The target was a 4Fe-4S dicluster domain-containing protein from Balneolaceae: MALLITDDCINCGYCLVECPNQAIYEPDMEWSLAEGTRLKGRVMVGEGREINAKKFHPPLSKQYHFIVPEKCSECKGAYDMPQCAEVCPNPESLRTGRHSEKIIGLLLKQFHMNPDVNE

The starting antibody Fv, with its heavy (HC) and light (LC) chains each numbered sequentially, was: VH: EVQLVESGGGLVQPGGSLRLSCAASGFDISYANMHWVRQAPGKGLEWVASIITEKSFTSYADSVKGRFTISADTSKNTAYLQMNSLRAEDTAVYYCARSVLVTRIYPGRPGPIDYWGQGTLVTVSS VL: DIQMTQSPSSLSASVGDRVTITCRASQSVSKYIAWYQQKPGKAPKLLIYSATILQSGVPSRFSGSRSGTDFTLTISSLQPEDFATYYCQQFVPKKMLWTFGQGTKVEIK

Predicted starting complex, target first:
């Protein structure tokens, strides 16, 4: 499971430009898989779900910045540490999700979204 | 032109209180982070406190946590440092400073301190 | 907390010399390093930020470099006006608990 932004977020926006896949959005913003990635067409997003990469979806929060789980690789394959966490002034704003994803799955996710991003 | 002017320094007894002011001009402190950095006589620089002004988010060095409070009044374009329970080791020149985003692209990466005030001397002595 | 260990504490050099000052972080600070110059009785002045980027108006004889957690400020040809104390600083945004190195006093022979 991707990283999660909590209600301790102060909405400073520092994390937005640090995400390699544009997985983080401002409050109340619609999102798509295609923004900030090479994903095109119909994309398998886990648990048998397919979604169109260019389709926009409702915001996951109206009050706080949010992470789209389908776009979050925890930076595996791109950086040693999650880049959003390295710039967050209030670390309580970021948590790991309830279910960890296997590292090989996170690496594939990052490869499919943005294979050339690295430190 | 960017200017930061500190005031409110002086002589105070241990256990006393003092409030420092930092009047800003040439920019709106609402869109900046404000900082206090001190320098004891003949010593190096020590970071004291910071505020993300727009969000009222504050951080403090361990040496002052619980005793000092940084704040800002955007209507006066002024930052403050309230210093309570002063100790001899708090004797220093206190600098007000600011930082802005590095790239000026919003939202952008946090920047370094790029402007400093002239400093105001605080002496804590019996 | 992130400690910044700066060396040397002081040095003497002649006009025209190449001067190197180093700063080591106790843990990763990414590129969030700045260098400041402070002349006696004056406030510090920003020279270098993001480890290698020269602040506007700073002479090109100043440069910064990074190798892991080791950071270097170099003055390629020391000038009489470069007499000052130099500080490195980490400005890592995480937790915003900032620290300075102890300083390096540069004296012109």
């Amino acid at each position: 499971m991707a990283l999660l932004i909590t209600d301790d977020c102060i909405n400073c926006g520092y994390c937005l430009v640090e995400c390699p896949n544009q997985a983080i959005y401002e409050p109340d913003m619609e999102w798509s898989l295609a923004e900030g990635t090479r994903l095109k067409g119909r994309v398998m997003v886990g648990e048998g779900r397919e979604i169109n990469a260019k389709k926009f979806h409702p915001p996951l929060s109206k009050q706080y910045h949010f992470i789209v789980p389908e776009k979050c690789s925890e930076c595996k394959g791109a950086y040693d540490m999650p880049q959003c966490a390295e710039v967050c002034p209030n670390p309580e704003s970021l948590r790991t999700g309830r279910h960890s994803e296997k590292i090989i799955g996170l690496l594939l996710k990052q490869f499919h979204m943005n294979p050339d991003v690295n430190e | 032109e960017v200017q930061l002017v500190e005031s409110g320094g002086g002589l105070v007894q241990p256990g006393g209180s003092l409030r420092l002011s930092c009047a800003a001009s040439g920019f709106d402190i609402s869109y900046a982070n404000m900082h206090w950095v001190r320098q004891a006589p003949g010593k190096g620089l020590e970071w004291v406190a910071s505020i993300i002004t727009e969000k009222s988010f504050t951080s403090y060095a361990d040496s002052v946590k619980g005793r000092f409070t940084i704040s800002a009044d955007t209507s006066k374009n002024t930052a403050y440092l309230q210093m309570n329970s002063l100790r001899a080791e708090d004797t220093a020149v206190y600098y007000c400073a600011r930082s802005v985003l590095v790239t000026r692209i919003y939202p952008g990466r946090p920047g370094p301190i790029d402007y400093w005030g002239q400093g105001t001397l605080v002496t804590v002595s019996s | 907390d992130i400690q910044m260990t700066q060396s040397p504490s002081s040095l003497s050099a002649s006009v025209g010399d190449r001067v190197t000052i180093t700063c080591r972080a106790s843990q990763s600070v990414s590129k969030y390093i700045a260098w400041y110059q402070q002349k006696p009785g004056k406030a510090p002045k920003l020279l270098i930020y993001s480890a290698t980027i020269l602040q506007s108006g700073v002479p090109s004889r100043f440069s910064g470099s990074r190798s892991g957690t080791d950071f270097t400020l170099t003055i390629s040809s020391l000038q009489p006006e470069d007499f000052a104390t130099y500080y490195c600083q980490q400005f890592v945004p995480k937790k915003m608990l900032w620290t300075f190195g102890q300083g390096t006093k540069v004296e012109i022979k």

Every structure and binding outcome described here was predicted by computation, not measured.

The first variant, HC K55T + F57L + P107N, was predicted to impair binding severely. In the parent, HC K55 lay against target I10 and hydrogen-bonded to the N11 backbone, HC F57 covered target I10, P89 and N90, and HC P107 met target G13 and L16. The variant could not be placed reliably, and no single mutation could be blamed.

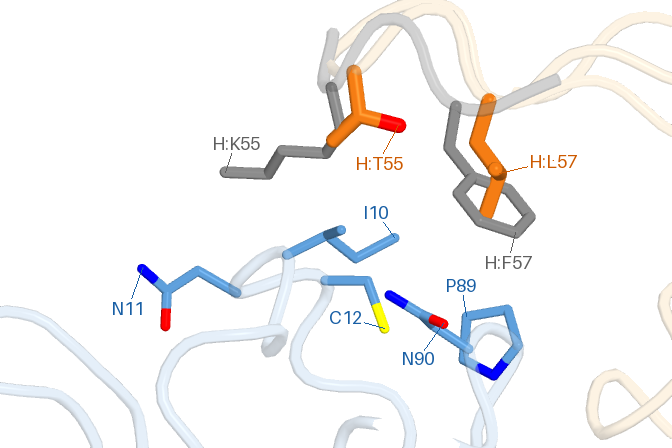
HC F57L and K55T are shown near target I10, N11, P89 and N90, with old side chains gray, new ones orange and target residues blue. These views use one predicted model apiece and draw its polar contacts as dashes; the description keeps to bonds found in a majority of the models.

With HC L101I + G108L + LC M96V, predicted affinity decreased. HC L101 had rested on target Y14 and LC M96 on target P89, while HC G108 grazed target Y14 and V17. Altered branching or added bulk may have spoiled the fit, but the modelled complex was too uncertain to tell.

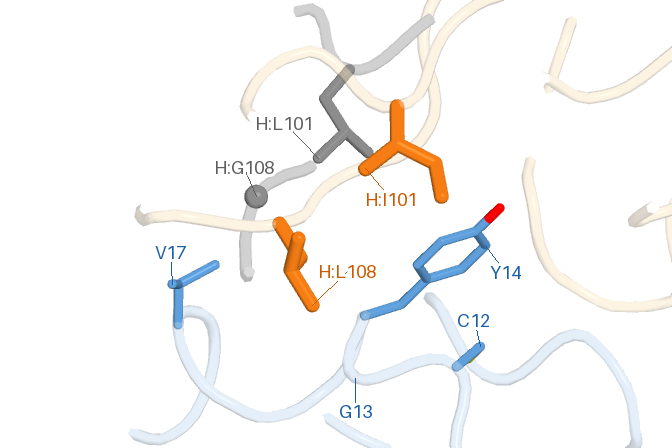
HC G108L and L101I are shown with target G13, Y14 and V17.

HC V102P + P107I + LC M96L was predicted to improve binding and became the parent. HC P102 packed against target G13 and Y14, where valine had made no lasting contact; HC I107 only brushed target V17 and Q22, and LC L96 stayed on target P89. The antibody shifted, letting HC R104 hydrogen-bond to the side chain and backbone of target Q22 and HC L101 reach target C12. These gains apparently outweighed the loss of HC I52's packing and HC K55's hydrogen bond. Proline may have helped shape CDR-H3, though it was not tested alone.

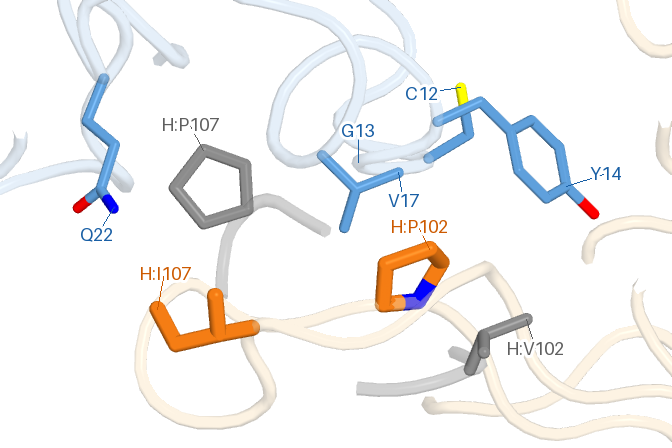
HC P107I and V102P are shown near target G13, Y14, V17 and Q22, with the old binder superimposed on the new pose.

Predicted binding was reduced for HC N33S + F57L + LC Y32S. The serines lost the hydrogen bonds from HC N33 to target Y14 and from LC Y32 to target E18, probably for lack of reach. HC L57 retained target I10 but not P89 or N90, and HC R104 lost its bonds to target Q22 and I24.

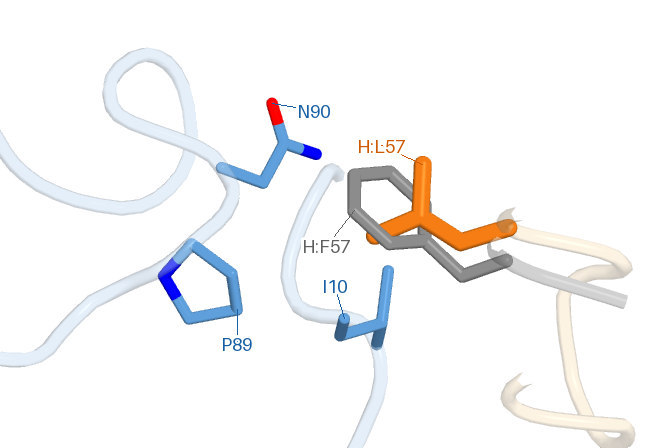
HC F57L is shown beside target I10, P89 and N90.

HC F57N alone sharply decreased predicted affinity, leaving no dependable model of the complex. The phenyl ring had spanned target I10, P89 and N90, and a small polar amide was presumably a poor substitute on this largely nonpolar patch.

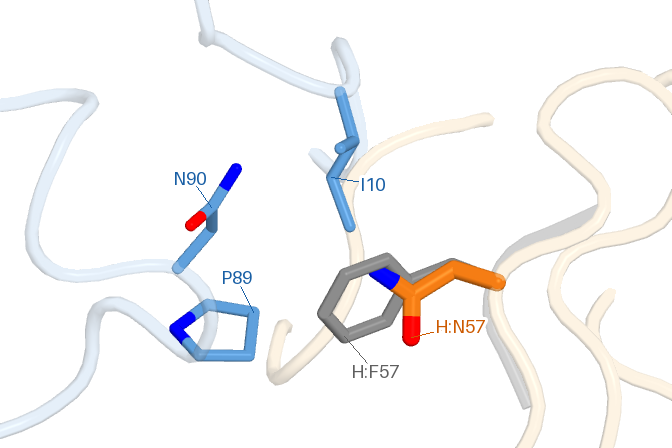
HC F57N is overlaid on the parent's pose beside target I10, P89 and N90.

For HC P102N + P110H + LC Y32L, predicted binding was greatly reduced. Polar residues replaced the prolines that had met target G13 and Y14 (HC P102) and target V17 (HC P110), and LC L32 lacked the hydroxyl for bonding to target E18. Any of these could have mattered, as the variant's placement was unresolved.

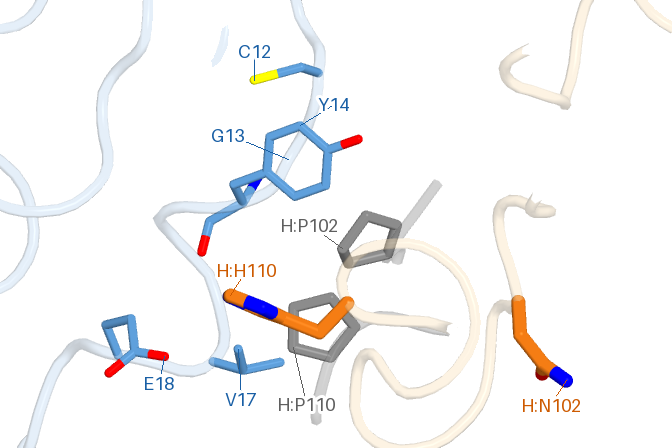
HC P102N and P110H are overlaid on the parent's pose near target G13, Y14 and V17.

HC F57Y + R104Q + I107Y was predicted to impair binding strongly. In the parent, HC R104 hydrogen-bonded to target Q22 and the backbones of Q22 and I24, lay along target Y25 and M29, and bonded through its own backbone to target E26. HC I107 had made only glancing contact, and HC F57Y preserved an aromatic ring. Losing the arginine was thus a plausible cause, although no reliable structure emerged.

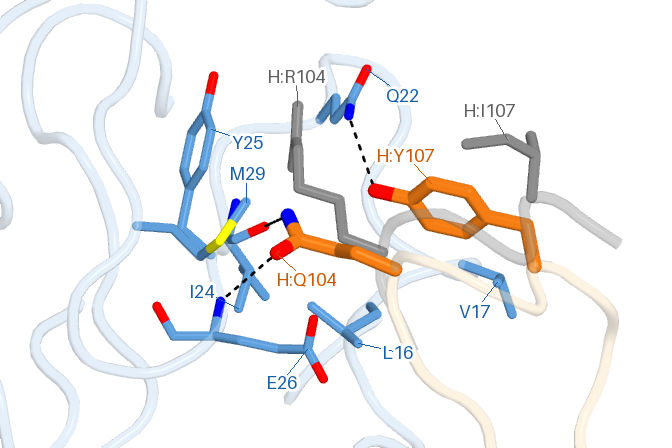
HC R104Q and I107Y are shown with target V17, Q22, I24, Y25 and E26.

Predicted affinity decreased steeply with HC L101M + R104L + LC K31N. None of the new residues held on to the target, so the HC R104 network, HC L101's packing against target C12 and Y14, and LC K31's salt bridge to target E18 all disappeared. The antibody moved, and new contacts, including a salt bridge from LC K94 to target E86, evidently did not compensate.

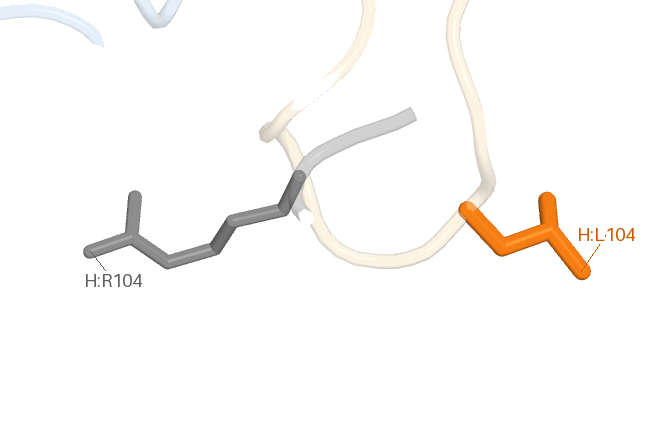
HC R104L is shown with the old binder superimposed on the new pose and no target residue close enough to draw.

LC V29N increased predicted affinity and was carried forward. Neither valine nor asparagine at this CDR-L1 position touched the target consistently, so the contacts did not explain the gain.

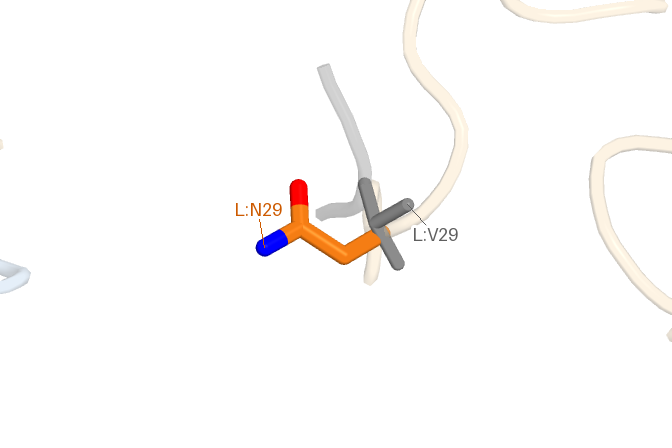
LC V29N is shown with no target residue close enough to draw.

With HC R104Y + LC K31N + LC K94I, predicted binding was reduced. HC Y104 packed against target Q22, E26 and M29 but kept only the hydrogen bond to the target I24 backbone. LC N31 lost the salt bridge to target E18, and LC I94 retained target E86 but not V87. Each mutation removed a positive charge near an acidic target residue, which may have contributed.

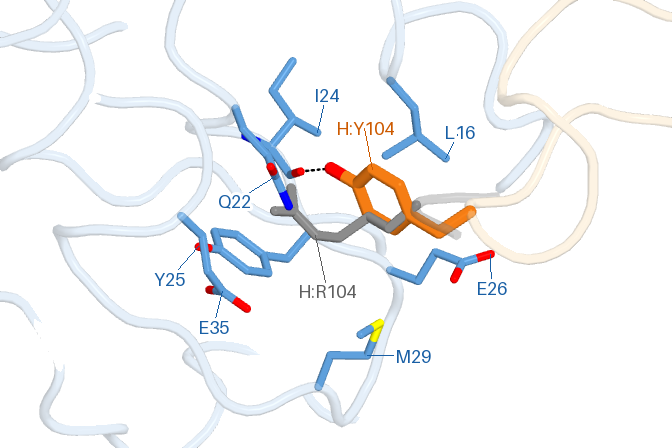
HC R104Y is shown among target Q22, I24, Y25, E26 and M29.

HC F57V + R104F + G108P decreased predicted affinity. HC V57 reached only target I10, and HC P108, like the glycine, merely skimmed the surface. HC F104 still lay against target Y25 and M29 but could not donate arginine's hydrogen bonds to target Q22 and I24, suggesting that filling this site was not enough.

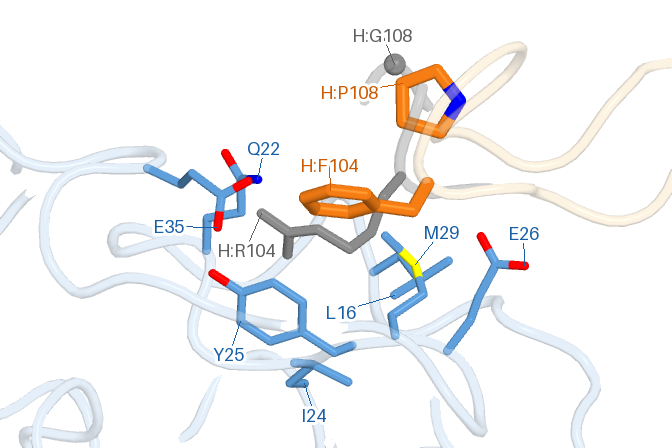
HC R104F and G108P are shown with target L16, Q22, Y25, E26 and M29.

HC F57L + Y106F + LC L96Y was predicted to impair binding. HC L57 kept target I10 and P89 but lost N90, and HC F106 gave up a faint contact with target V17. LC Y96, like leucine, only grazed target Y14 and P89. The reduced coverage at HC 57 may have outweighed a new salt bridge between LC K94 and target E86.

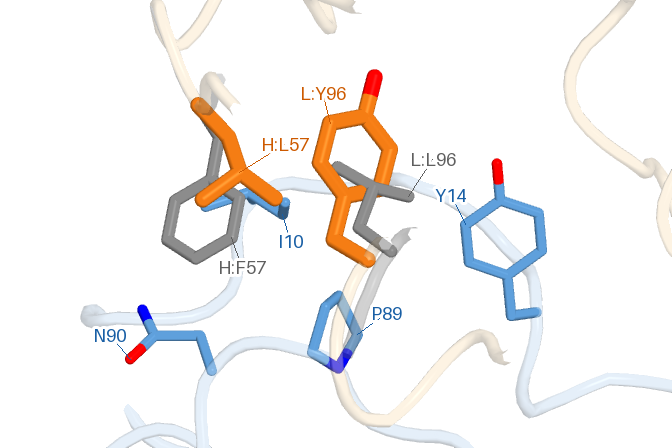
HC F57L and LC L96Y are shown near target I10, Y14, P89 and N90.

For HC K55R + P102L, predicted affinity decreased substantially. HC R55 stayed on target I10 while its hydrogen bond moved from the backbone of target D7 to that of C9. HC L102 traded proline's packing on target G13 and Y14 for marginal contacts, and HC R104 lost its bonds to target Q22 and I24. This was consistent with proline's rigid ring positioning the loop, though the two mutations were not separated.

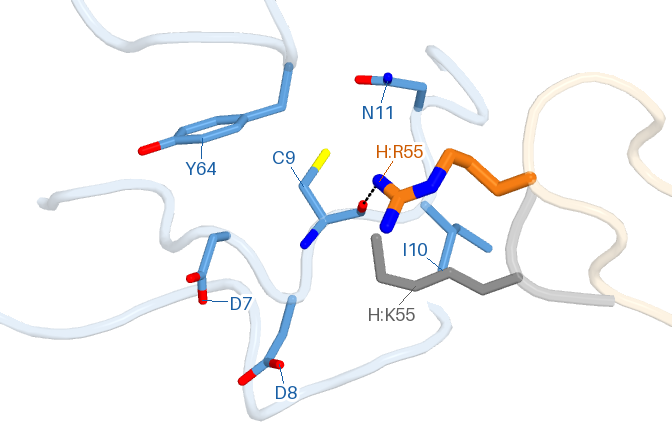
HC K55R is shown with target D7, C9, I10 and N11.

Predicted binding was reduced by HC I52Y + K55E + T103R. HC R103 added a salt bridge to target E26, which threonine had only packed against. However, HC Y52 and E55 both left target I10, and HC L101 left target Y14. The glutamate also lost lysine's backbone bond to target D7, whose negative charge may have repelled it.

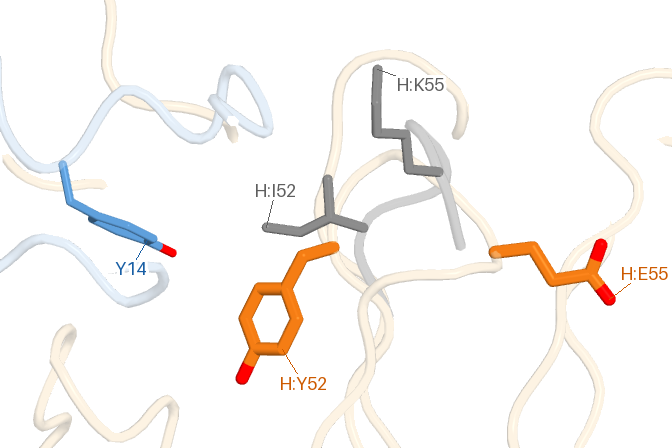
HC K55E and I52Y are shown near target Y14, with the old binder superimposed on the new pose.

HC G108D + P110A increased predicted affinity, and this variant became the parent. HC D108 made no persistent contact, and HC A110 sat on target Y14 as proline had. The gains lay elsewhere: HC I107 packed against target L16, LC N29 hydrogen-bonded to target E18, and LC K31 bonded to the target V17 backbone. One or both mutations may have let the loops settle against this helix.

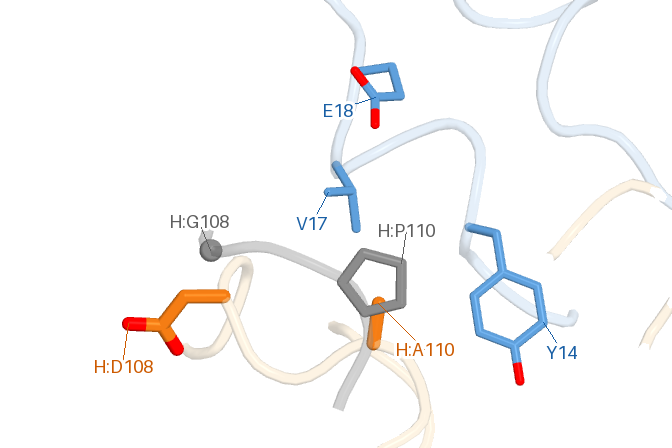
HC P110A and G108D are shown with target Y14, V17 and E18.

LC Y32Q was predicted to impair binding. The tyrosine had packed against target V17 and E18 and hydrogen-bonded to the latter, whereas glutamine made no stable contact. The new hydrogen bonds from LC N29 and K31 also vanished, suggesting that the ring supported its CDR-L1 neighbours.

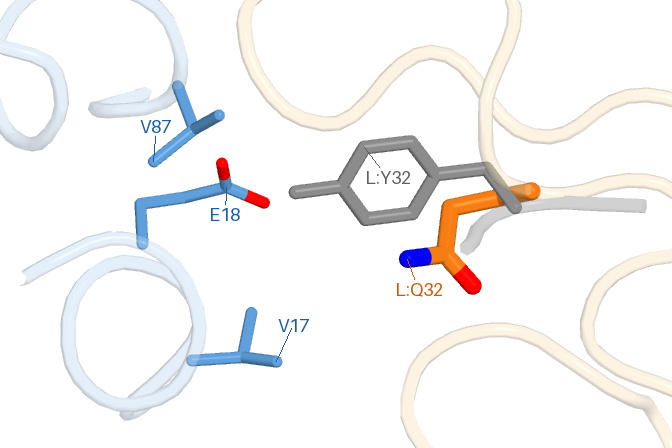
LC Y32Q is shown beside target V17, E18 and V87.

With HC F57Y, predicted binding was essentially unchanged, and the parent was retained. Tyrosine still covered target I10 and N90, exchanging packing on target P89 for a hydrogen bond to its backbone. This tolerance suggested that the earlier loss with HC F57Y + R104Q + I107Y arose mainly from one or both of the other mutations.

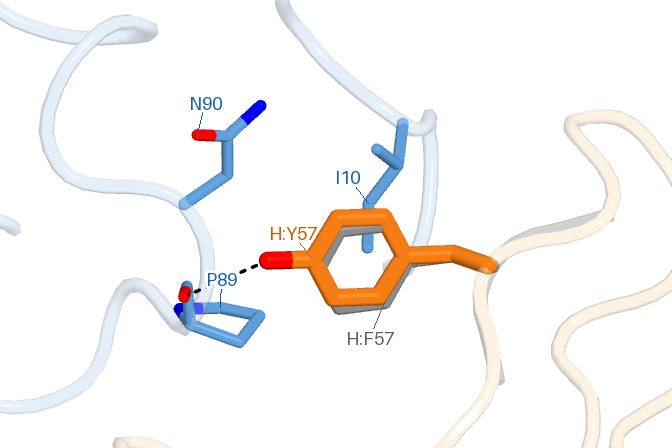
HC F57Y is shown beside target I10, P89 and N90.

The best design carried HC V102P + P107I + G108D + P110A and LC V29N + M96L. Its interface was modelled with confidence, and its predicted binding was greatly improved over the start. Its sequence was: VH: EVQLVESGGGLVQPGGSLRLSCAASGFDISYANMHWVRQAPGKGLEWVASIITEKSFTSYADSVKGRFTISADTSKNTAYLQMNSLRAEDTAVYYCARSVLPTRIYIDRAGPIDYWGQGTLVTVSS VL: DIQMTQSPSSLSASVGDRVTITCRASQSNSKYIAWYQQKPGKAPKLLIYSATILQSGVPSRFSGSRSGTDFTLTISSLQPEDFATYYCQQFVPKKLLWTFGQGTKVEIK

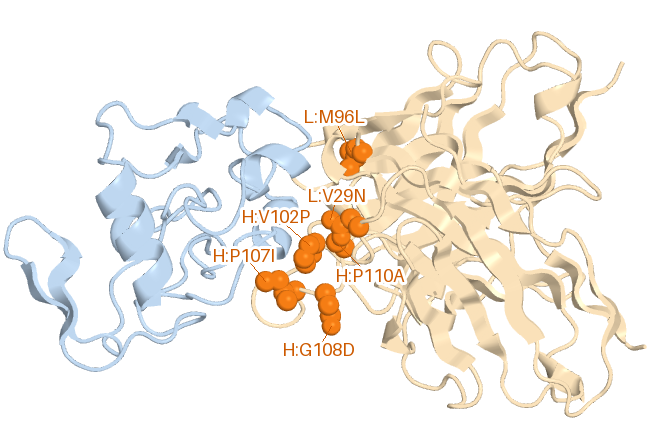
The final complex is shown with the target pale blue, the binder pale orange and side chains that differ from the start as orange spheres.

Overall, the predictions favored nonpolar packing around target G13, Y14, L16 and V17, supplied by HC L101, P102, I107 and A110 and LC F91, P93 and L96, with HC N33 hydrogen-bonding to target Y14. They favored an aromatic ring, phenylalanine or tyrosine, at HC 57 across target I10, P89 and N90, with HC K55 alongside, and arginine at HC 104 to donate hydrogen bonds to target Q22 and I24. Target E18 was best matched by donors and positive charge from LC N29, K31 and Y32, while LC P93 and K94 covered target V87.

Single mutations argued against amides in place of the rings at HC 57 and LC 32. Less directly, combined mutations argued against aliphatic residues at HC 57, replacing HC P102 or R104, and removing the positive charge of HC K55 or LC K31.